Client: A lysine on one of the target's helices stands out, because three residues of my nanobody's CDR3 meet it. The target is a RelE/ParE family toxin from a type II toxin-antitoxin system of Campylobacterales.

Its sequence is: MAMSYNIAYEKKVIKFLKKLAKSAPREFVKIDIFLNESLATCENPCTLPNAKHLQGFNDNRYRWRLGDYRIIGIVKNDTFQVIQIIKVAKRDENTYKGL

The starting nanobody is: QVQLQESGGGLVQAGGSLRLSCAASGRYLKLNVMGWFRQAPGKEREFVTAINLNSGSTNYADSVKGRFTISRDNAKNTAYLQMNSLKPEDTAVYYCAGTLQLEPRYEDDFDYWGQGTQVTVSS

Folding the sequences together gives this model.
């Protein structure tokens, strides 16, 4: 039975995704499919093959690798199952700055 | 990208009813909240109502509480606004709005907007 997480986004991530949808629509579609068809429906987003736990934070922070992009979010299992997406970035040496 | 399209506006006599629809379309990330705002001539746009698409929780402006009802049909990606007991002061352009944020608090937290539909309530 499909497990569901509600995917929510910080405002800066929404701005990035709106820009990406215009400038690189094929990449945007890949990200959309991952978030809404893989991440949101999986039993455990933390154990996906492309997942990595990010150490050194006081929350349950993960990175998912998707082609040239990295998706960073906080997995919350309190009262509701939510993944709060805090960053989406193209792979480079600055991917983790500002975390 | 998310595109929102309102329908169902029009002219109605005071005491009447209208039902507005807002269809979300396009290849898009899933909205978490949809809502309605309105703008009367010469006034600032004001909040009317919103619904959390996951929980079904609703919030209403005091001026419409008990007369307006928001609902959703997630299978159709559509939100509805049932407006009953309409008054001339309800005359406005009604805008559908949506967000990918979990808990929007202010109008500027809504990132997707329809073009608006006119509702005119004659006395």
């Amino acid at each position: 039975m499909a497990m569901s997480y509600n995917i929510a986004y910080e405002k800066k991530v929404i701005k990035f995704l709106k820009k990406l949808a215009k400038s690189a629509p094929r990449e945007f579609v890949k990200i959309d499919i991952f978030l809404n068809e893989s991440l949101a429906t999986c039993e455990n987003p933390c154990t996906l093959p492309n997942a990595k736990h990010l150490q050194g934070f006081n929350d349950n922070r993960y990175r998912w690798r998707l082609g040239d992009y990295r998706i960073i979010g906080i997995v919350k299992n309190d009262t509701f199952q939510v993944i709060q997406i805090i960053k989406v970035a193209k792979r480079d040496e600055n991917t983790y700055k500002g975390l | 990208q998310v595109q929102l399209q309102e329908s169902g506006g029009g002219l109605v006599q005071a005491g009447g009813s209208l039902r507005l629809s807002c269809a979300a379309s396009g290849r898009y990330l899933k909205l978490n909240v949809m809502g309605w705002f309105r703008q009367a001539p010469g006034k600032e746009r004001e909040f009317v109502t919103a619904i959390n698409l996951n929980s079904g929780s609703t919030n209403y402006a005091d001026s419409v509480k008990g007369r307006f009802t928001i609902s959703r049909d997630n299978a159709k990606n559509t939100a509805y606004l049932q407006m009953n007991s309409l008054k001339p002061e309800d005359t406005a352009v009604y805008y559908c709005a949506g967000t990918l944020q979990l808990e929007p608090r202010y109008e500027d937290d809504f990132d997707y907007w329809g073009q608006g539909t006119q509702v005119t309530v004659s006395s």

Consultant: That is target K11, and nearby are a strand carrying N6 to Y9 and a hydrophobic patch that includes I14, L17 and F28. Numbering runs sequentially along each chain, without an antibody scheme. Every structure and every shift in binding here is a computed prediction that no measurement has confirmed.

Client: The first candidate is Y28K, in the binder's CDR1. The tyrosine only grazes target D32 and N36. What happens?

Consultant: Predicted affinity is lower, and the complex cannot be placed reliably. Perhaps a charged side chain suits this spot poorly, even with an aspartate nearby.

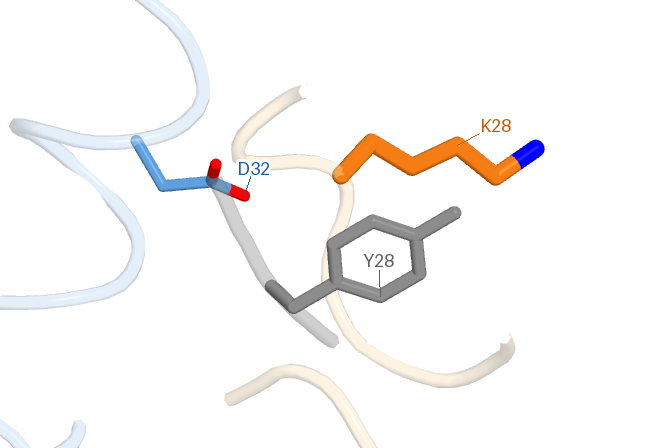
Y28K beside target D32, with the old side chain in gray, the new one in orange and target residues in blue. Only one of the repeated predictions is pictured each time, with dashes for its possible hydrogen bonds; some don't hold up in repeat predictions, and the text doesn't count them.

Client: What about N32Y with L100D? In CDR1, N32 hydrogen-bonds to the backbone of target I7. In CDR3, L100 rests against target Y9 and I14 and shares a backbone hydrogen bond with Y9.

Consultant: Computed binding goes down, with no dependable structure. A carboxylate beside hydrophobic residues could be costly, as could a ring against the strand, but the two effects cannot be separated.

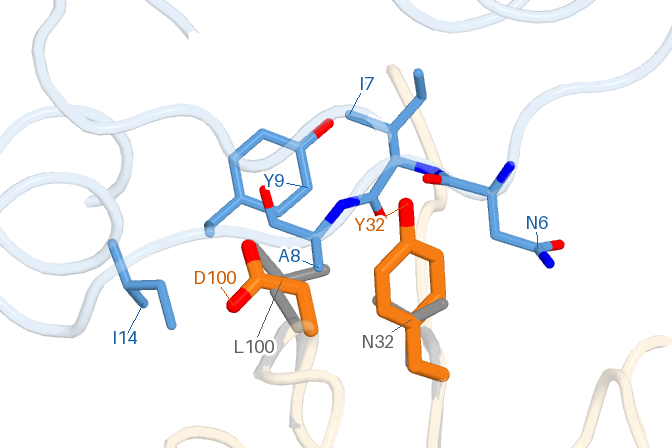
L100D and N32Y laid onto the earlier design's pose, with target N6, I7, A8, Y9 and I14.

Client: D109 in CDR3 forms a salt bridge with target K11. How does D109N fare?

Consultant: Predicted affinity is about the same, so the starting design remains the running best. The asparagine hardly reaches K11, which suggests that this salt bridge contributes little.

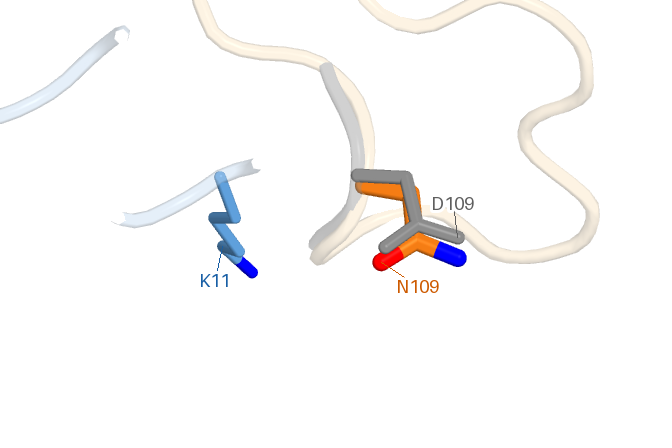
D109N with target K11.

Client: And D108N next door? That aspartate hydrogen-bonds to target K11 through its backbone.

Consultant: This substitution is predicted to boost binding, and it enters the running best. The backbone bond persists, so the contacts don't explain the gain. Shedding a negative charge here may help.

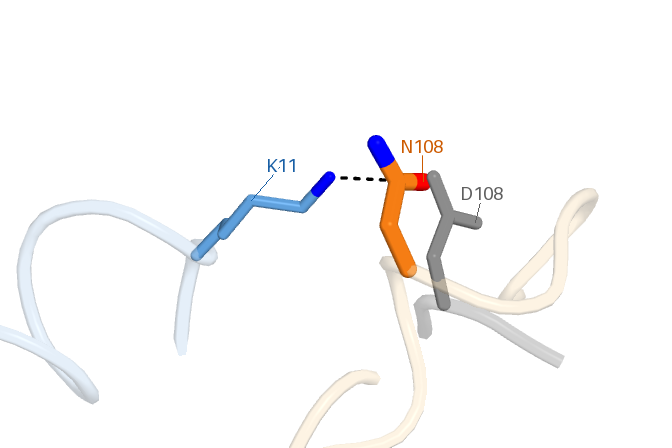
D108N with target K11.

Client: On that background, what does N32F do to the position that bonds to the backbone of target I7?

Consultant: Computed binding goes down, and the binding mode is uncertain. Phenylalanine has no polar group to replace the amide's hydrogen bond, and its ring may crowd the strand.

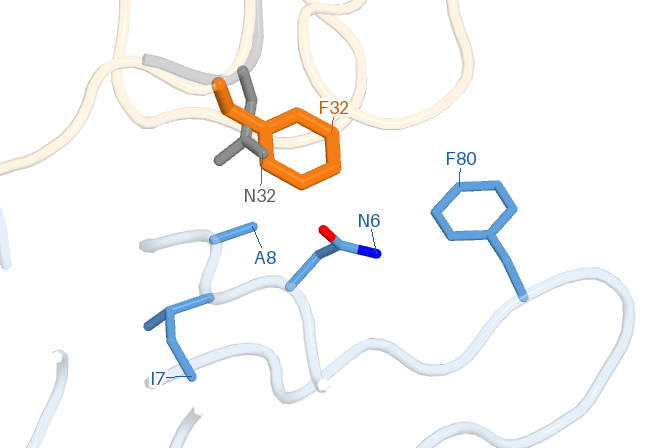
N32F with target N6, I7, A8 and F80.

Client: Next come L100A and P104A together in CDR3. L100 lies against target Y9 and I14, while P104 has no lasting contact with the target.

Consultant: Predicted affinity is much higher, and both substitutions join the running best. A100 keeps both contacts and the backbone bond to Y9, while A104 still makes no steady contact. Binder L29 gains target Y9, binder Y28 loses target D32, and the salt bridge to K11 passes from binder D109 to D111. The loop may settle differently, though neither alanine can take the credit from this pair alone.

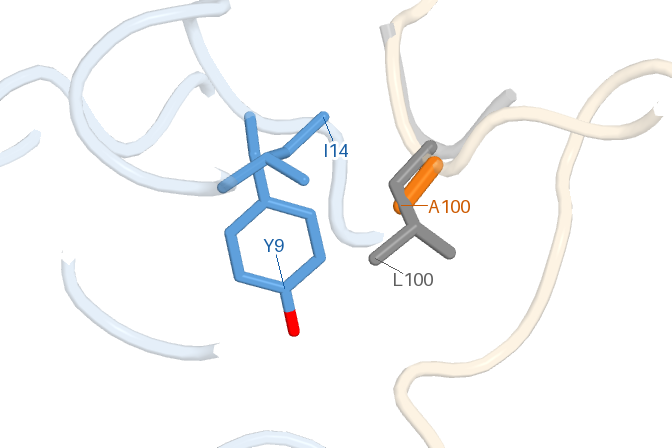
L100A with target Y9 and I14.

Client: What of N108H, where the binder's asparagine holds target K11 by a backbone hydrogen bond?

Consultant: Computed binding is essentially unchanged, so N108 stays. Histidine makes the same bond, although binder Q101 loses a contact with target I14. A backbone interaction plausibly tolerates different side chains.

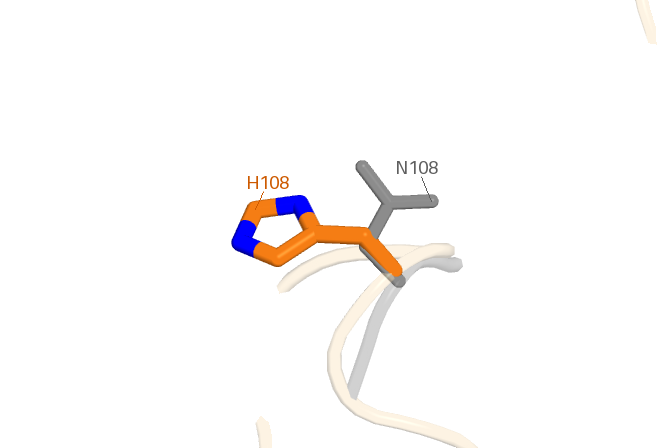
N108H, with no target residue close enough to be drawn.

Client: L29 in CDR1 now nestles among target Y9, I14, L17 and F28. How about L29H?

Consultant: It is predicted to diminish binding. Of those four partners, histidine keeps only Y9. Binder Q101 also loses target I14, while binder Y28 gains a backbone bond to target N36. A polar ring probably fits this hydrophobic patch less well than leucine.

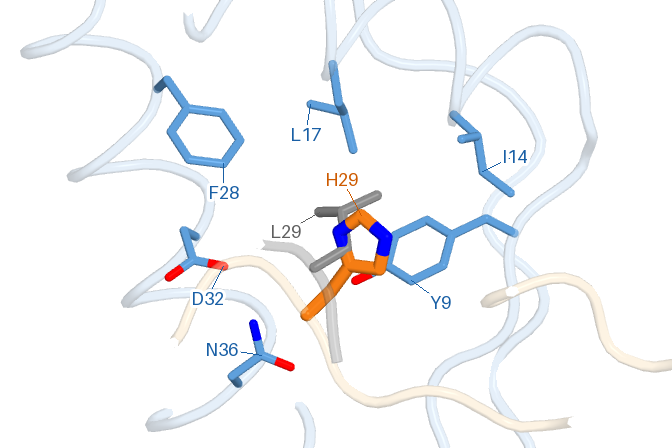
L29H with target Y9, I14, L17, F28, D32 and N36.

Client: Suppose L29D comes with N108L, changing both that leucine and the residue whose backbone bonds to target K11.

Consultant: Predicted affinity is much lower, and no trustworthy pose emerges. I suspect the cost of burying a charge in the hydrophobic patch, but this candidate doesn't isolate it.

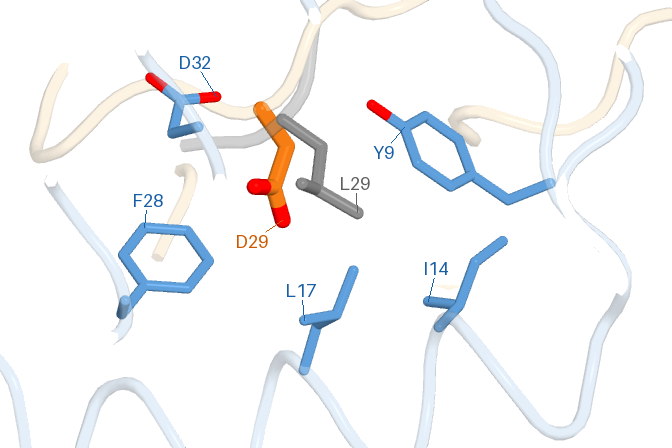
L29D laid onto the earlier design's pose, with target Y9, I14, L17, F28 and D32.

Client: Binder Y28 now just brushes target F28 and D32. What does Y28I bring?

Consultant: Computed binding goes up, making this the running best. Isoleucine itself only skims F28, but binder R27 gains a contact with target P25, and binder K30 one with target N36. A compact hydrophobic residue may let its CDR1 neighbours sit closer.

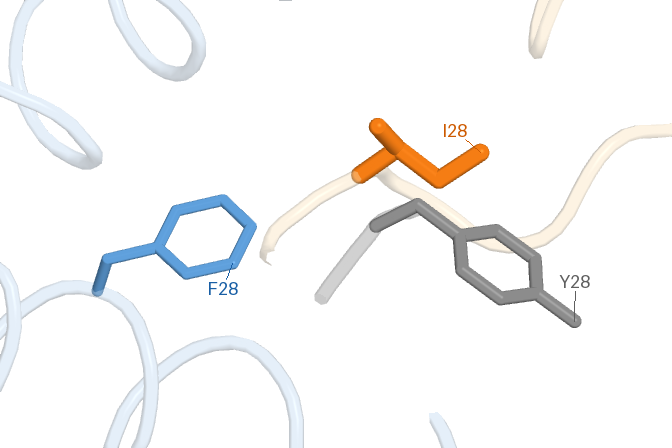
Y28I with target F28.

Client: How about Q101W with D111V in CDR3? Q101 leans on target K11. D111 has the salt bridge to K11, a contact with I14 and a backbone bond to target K18.

Consultant: The pair is predicted to diminish binding sharply, leaving no reliable picture of the contacts. Valine cannot form the salt bridge and tryptophan may be too bulky, so either or both could be responsible.

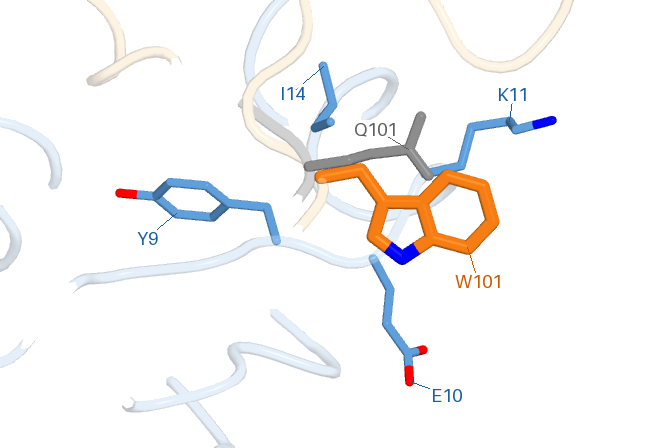
Q101W with target Y9, E10, K11 and I14.

Client: And N32Y by itself, replacing the asparagine that bonds to the backbone of target I7?

Consultant: Predicted affinity is far lower. Yet tyrosine still bonds to that backbone and lies against target N6, I7 and A8, while binder K30 loses target N36. Accommodating the ring may displace CDR1, so added contacts need not mean a better fit.

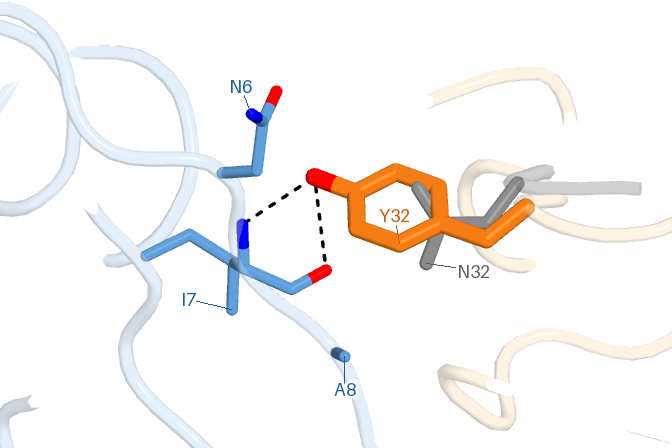
N32Y with target N6, I7 and A8.

Client: What does L29F do, given the leucine's contacts with target Y9, I14, L17 and F28?

Consultant: Computed binding goes down steeply. Phenylalanine keeps the first three but loses F28. Binder R27 also comes away from target P25 and F28, and binder K30 from target N36. The patch seems to need leucine's shape as well as its hydrophobicity.

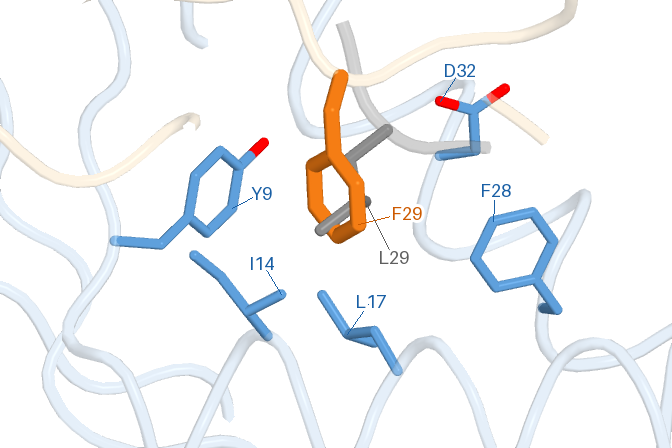
L29F with target Y9, I14, L17, F28 and D32.

Client: Binder D109 has only a glancing contact with target K11 by now. What about D109Y?

Consultant: Predicted affinity is much lower. Tyrosine touches K11 just as lightly, so the contacts offer no explanation. Since asparagine is tolerated in the starting design, bulk is a likelier cause than lost charge.

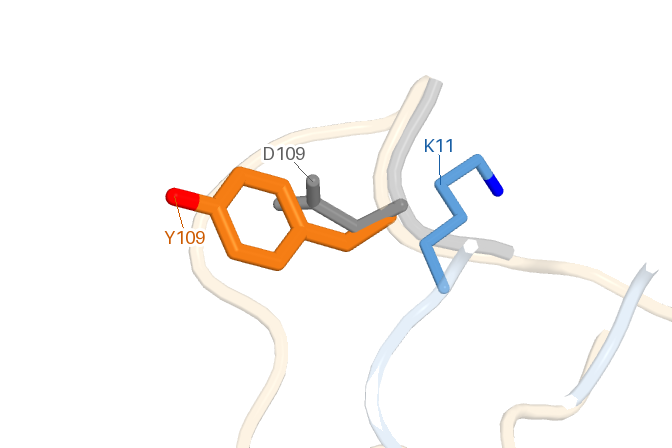
D109Y with target K11.

Client: R27 in CDR1 rests on target P25 and F28. How does R27Y compare?

Consultant: Computed binding holds about level, and the running best keeps arginine. Tyrosine covers both residues and adds target V29. Its ring can probably do the same packing job as arginine's long side chain.

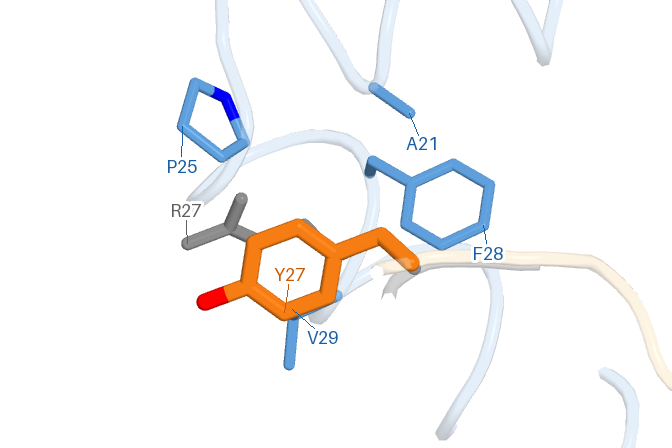
R27Y with target A21, P25, F28 and V29.

Client: And R27N, at that same contact with target P25 and F28?

Consultant: That is predicted to diminish binding greatly, and the pose becomes uncertain. Asparagine is probably too short and polar to cover a surface that arginine and tyrosine both reach.

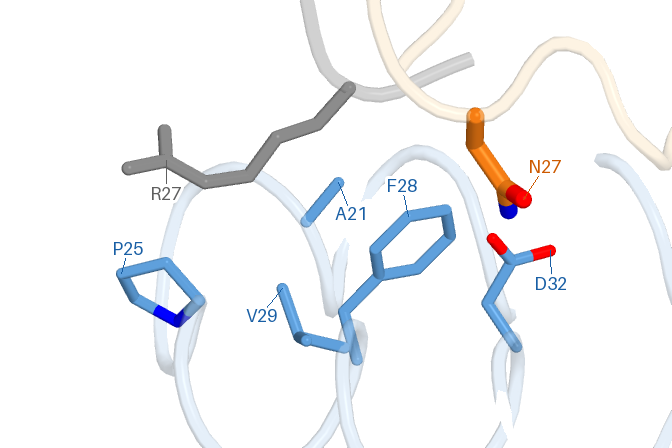
R27N laid onto the earlier design's pose, with target A21, P25, F28, V29 and D32.

Client: What if N32E replaces the binder's amide at the backbone of target I7?

Consultant: Computed binding goes far down, with no credible arrangement to inspect. Glutamate is longer, charged and unable to donate a side-chain hydrogen bond. Taken with the aromatic substitutions, this suggests a need for a small, neutral, polar residue.

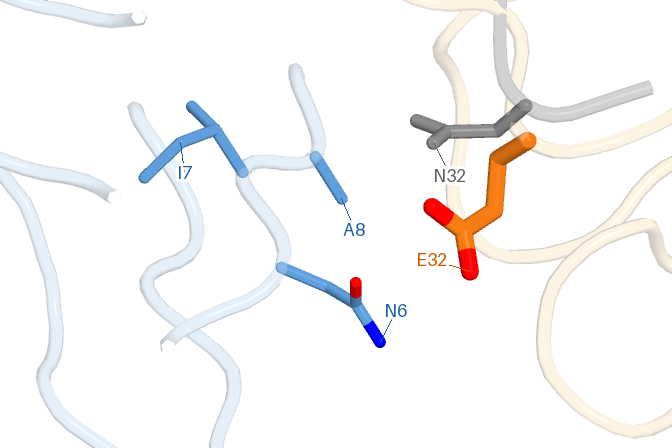
N32E with target N6, I7 and A8.

Client: How does N108L fare alone, at the backbone bond to target K11?

Consultant: Predicted affinity scarcely moves, and N108 is retained. Leucine preserves the bond, as histidine does. That points to L29D as the damaging half of the earlier pair, although the background differs slightly.

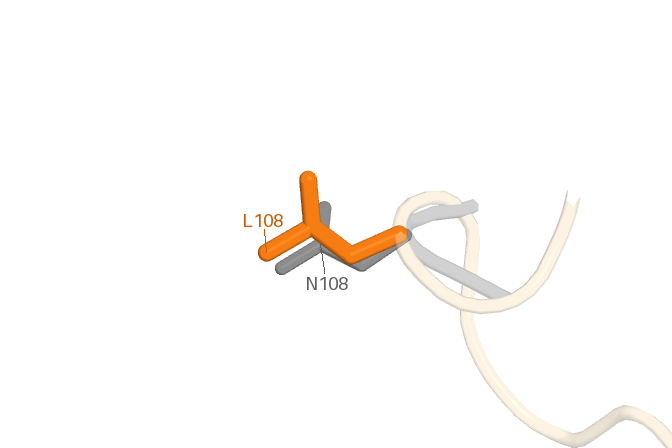
N108L, with no target residue near enough to be shown.

Client: A104P puts proline back in CDR3, where the alanine has no stable target contact. What follows?

Consultant: Predicted affinity is lower, so alanine stays. Proline makes no steady contact either, but binder D111 loses its salt bridge to target K11. Proline's rigidity may restrict the loop, which suggests that P104A contributes to the earlier paired gain.

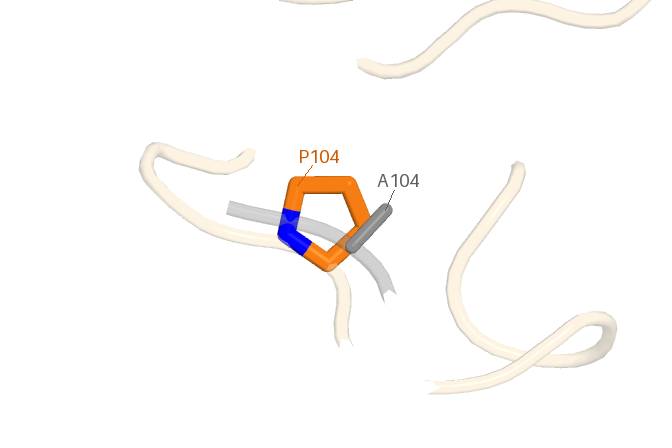
A104P, with no target residue close enough to appear.

Client: Which design comes out best overall?

Consultant: The one carrying Y28I, L100A, P104A and D108N. Its predicted affinity is much higher than the starting design's, and its interface is modelled with confidence.

Its sequence is: QVQLQESGGGLVQAGGSLRLSCAASGRILKLNVMGWFRQAPGKEREFVTAINLNSGSTNYADSVKGRFTISRDNAKNTAYLQMNSLKPEDTAVYYCAGTAQLEARYENDFDYWGQGTQVTVSS

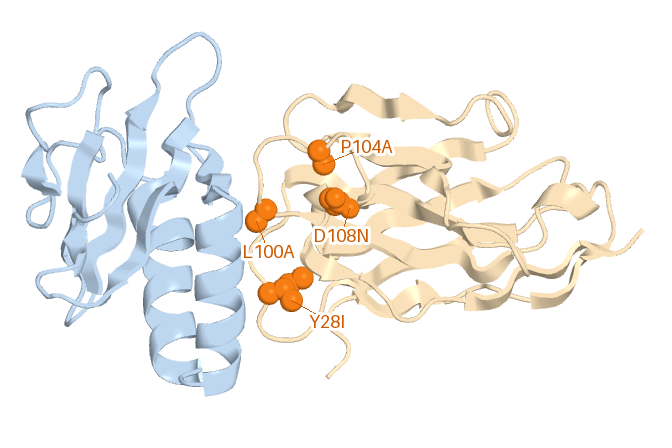
The whole final complex, with the target in pale blue, the binder in pale orange and side chains that differ from the start as orange spheres.

Client: So what does this target want from a binder?

Consultant: In CDR1, the predictions favor leucine at 29 for the patch of target Y9, I14, L17 and F28, and asparagine at 32 for the backbone of I7. They also favor a long or aromatic side chain at 27 over target P25 and F28, with isoleucine beside it at 28.

In CDR3, they favor a backbone bond from 100 to target Y9, and Q101 and D111 against target K11, though those two are only changed together. Alanine is preferred to proline at 104, while alanine at 100 fits but is never assessed alone. Position 108 bonds through its backbone and accepts asparagine, histidine or leucine. The predictions argue against rings or negative charge at 29 and 32, a short polar residue at 27, lysine at 28 and tyrosine at 109.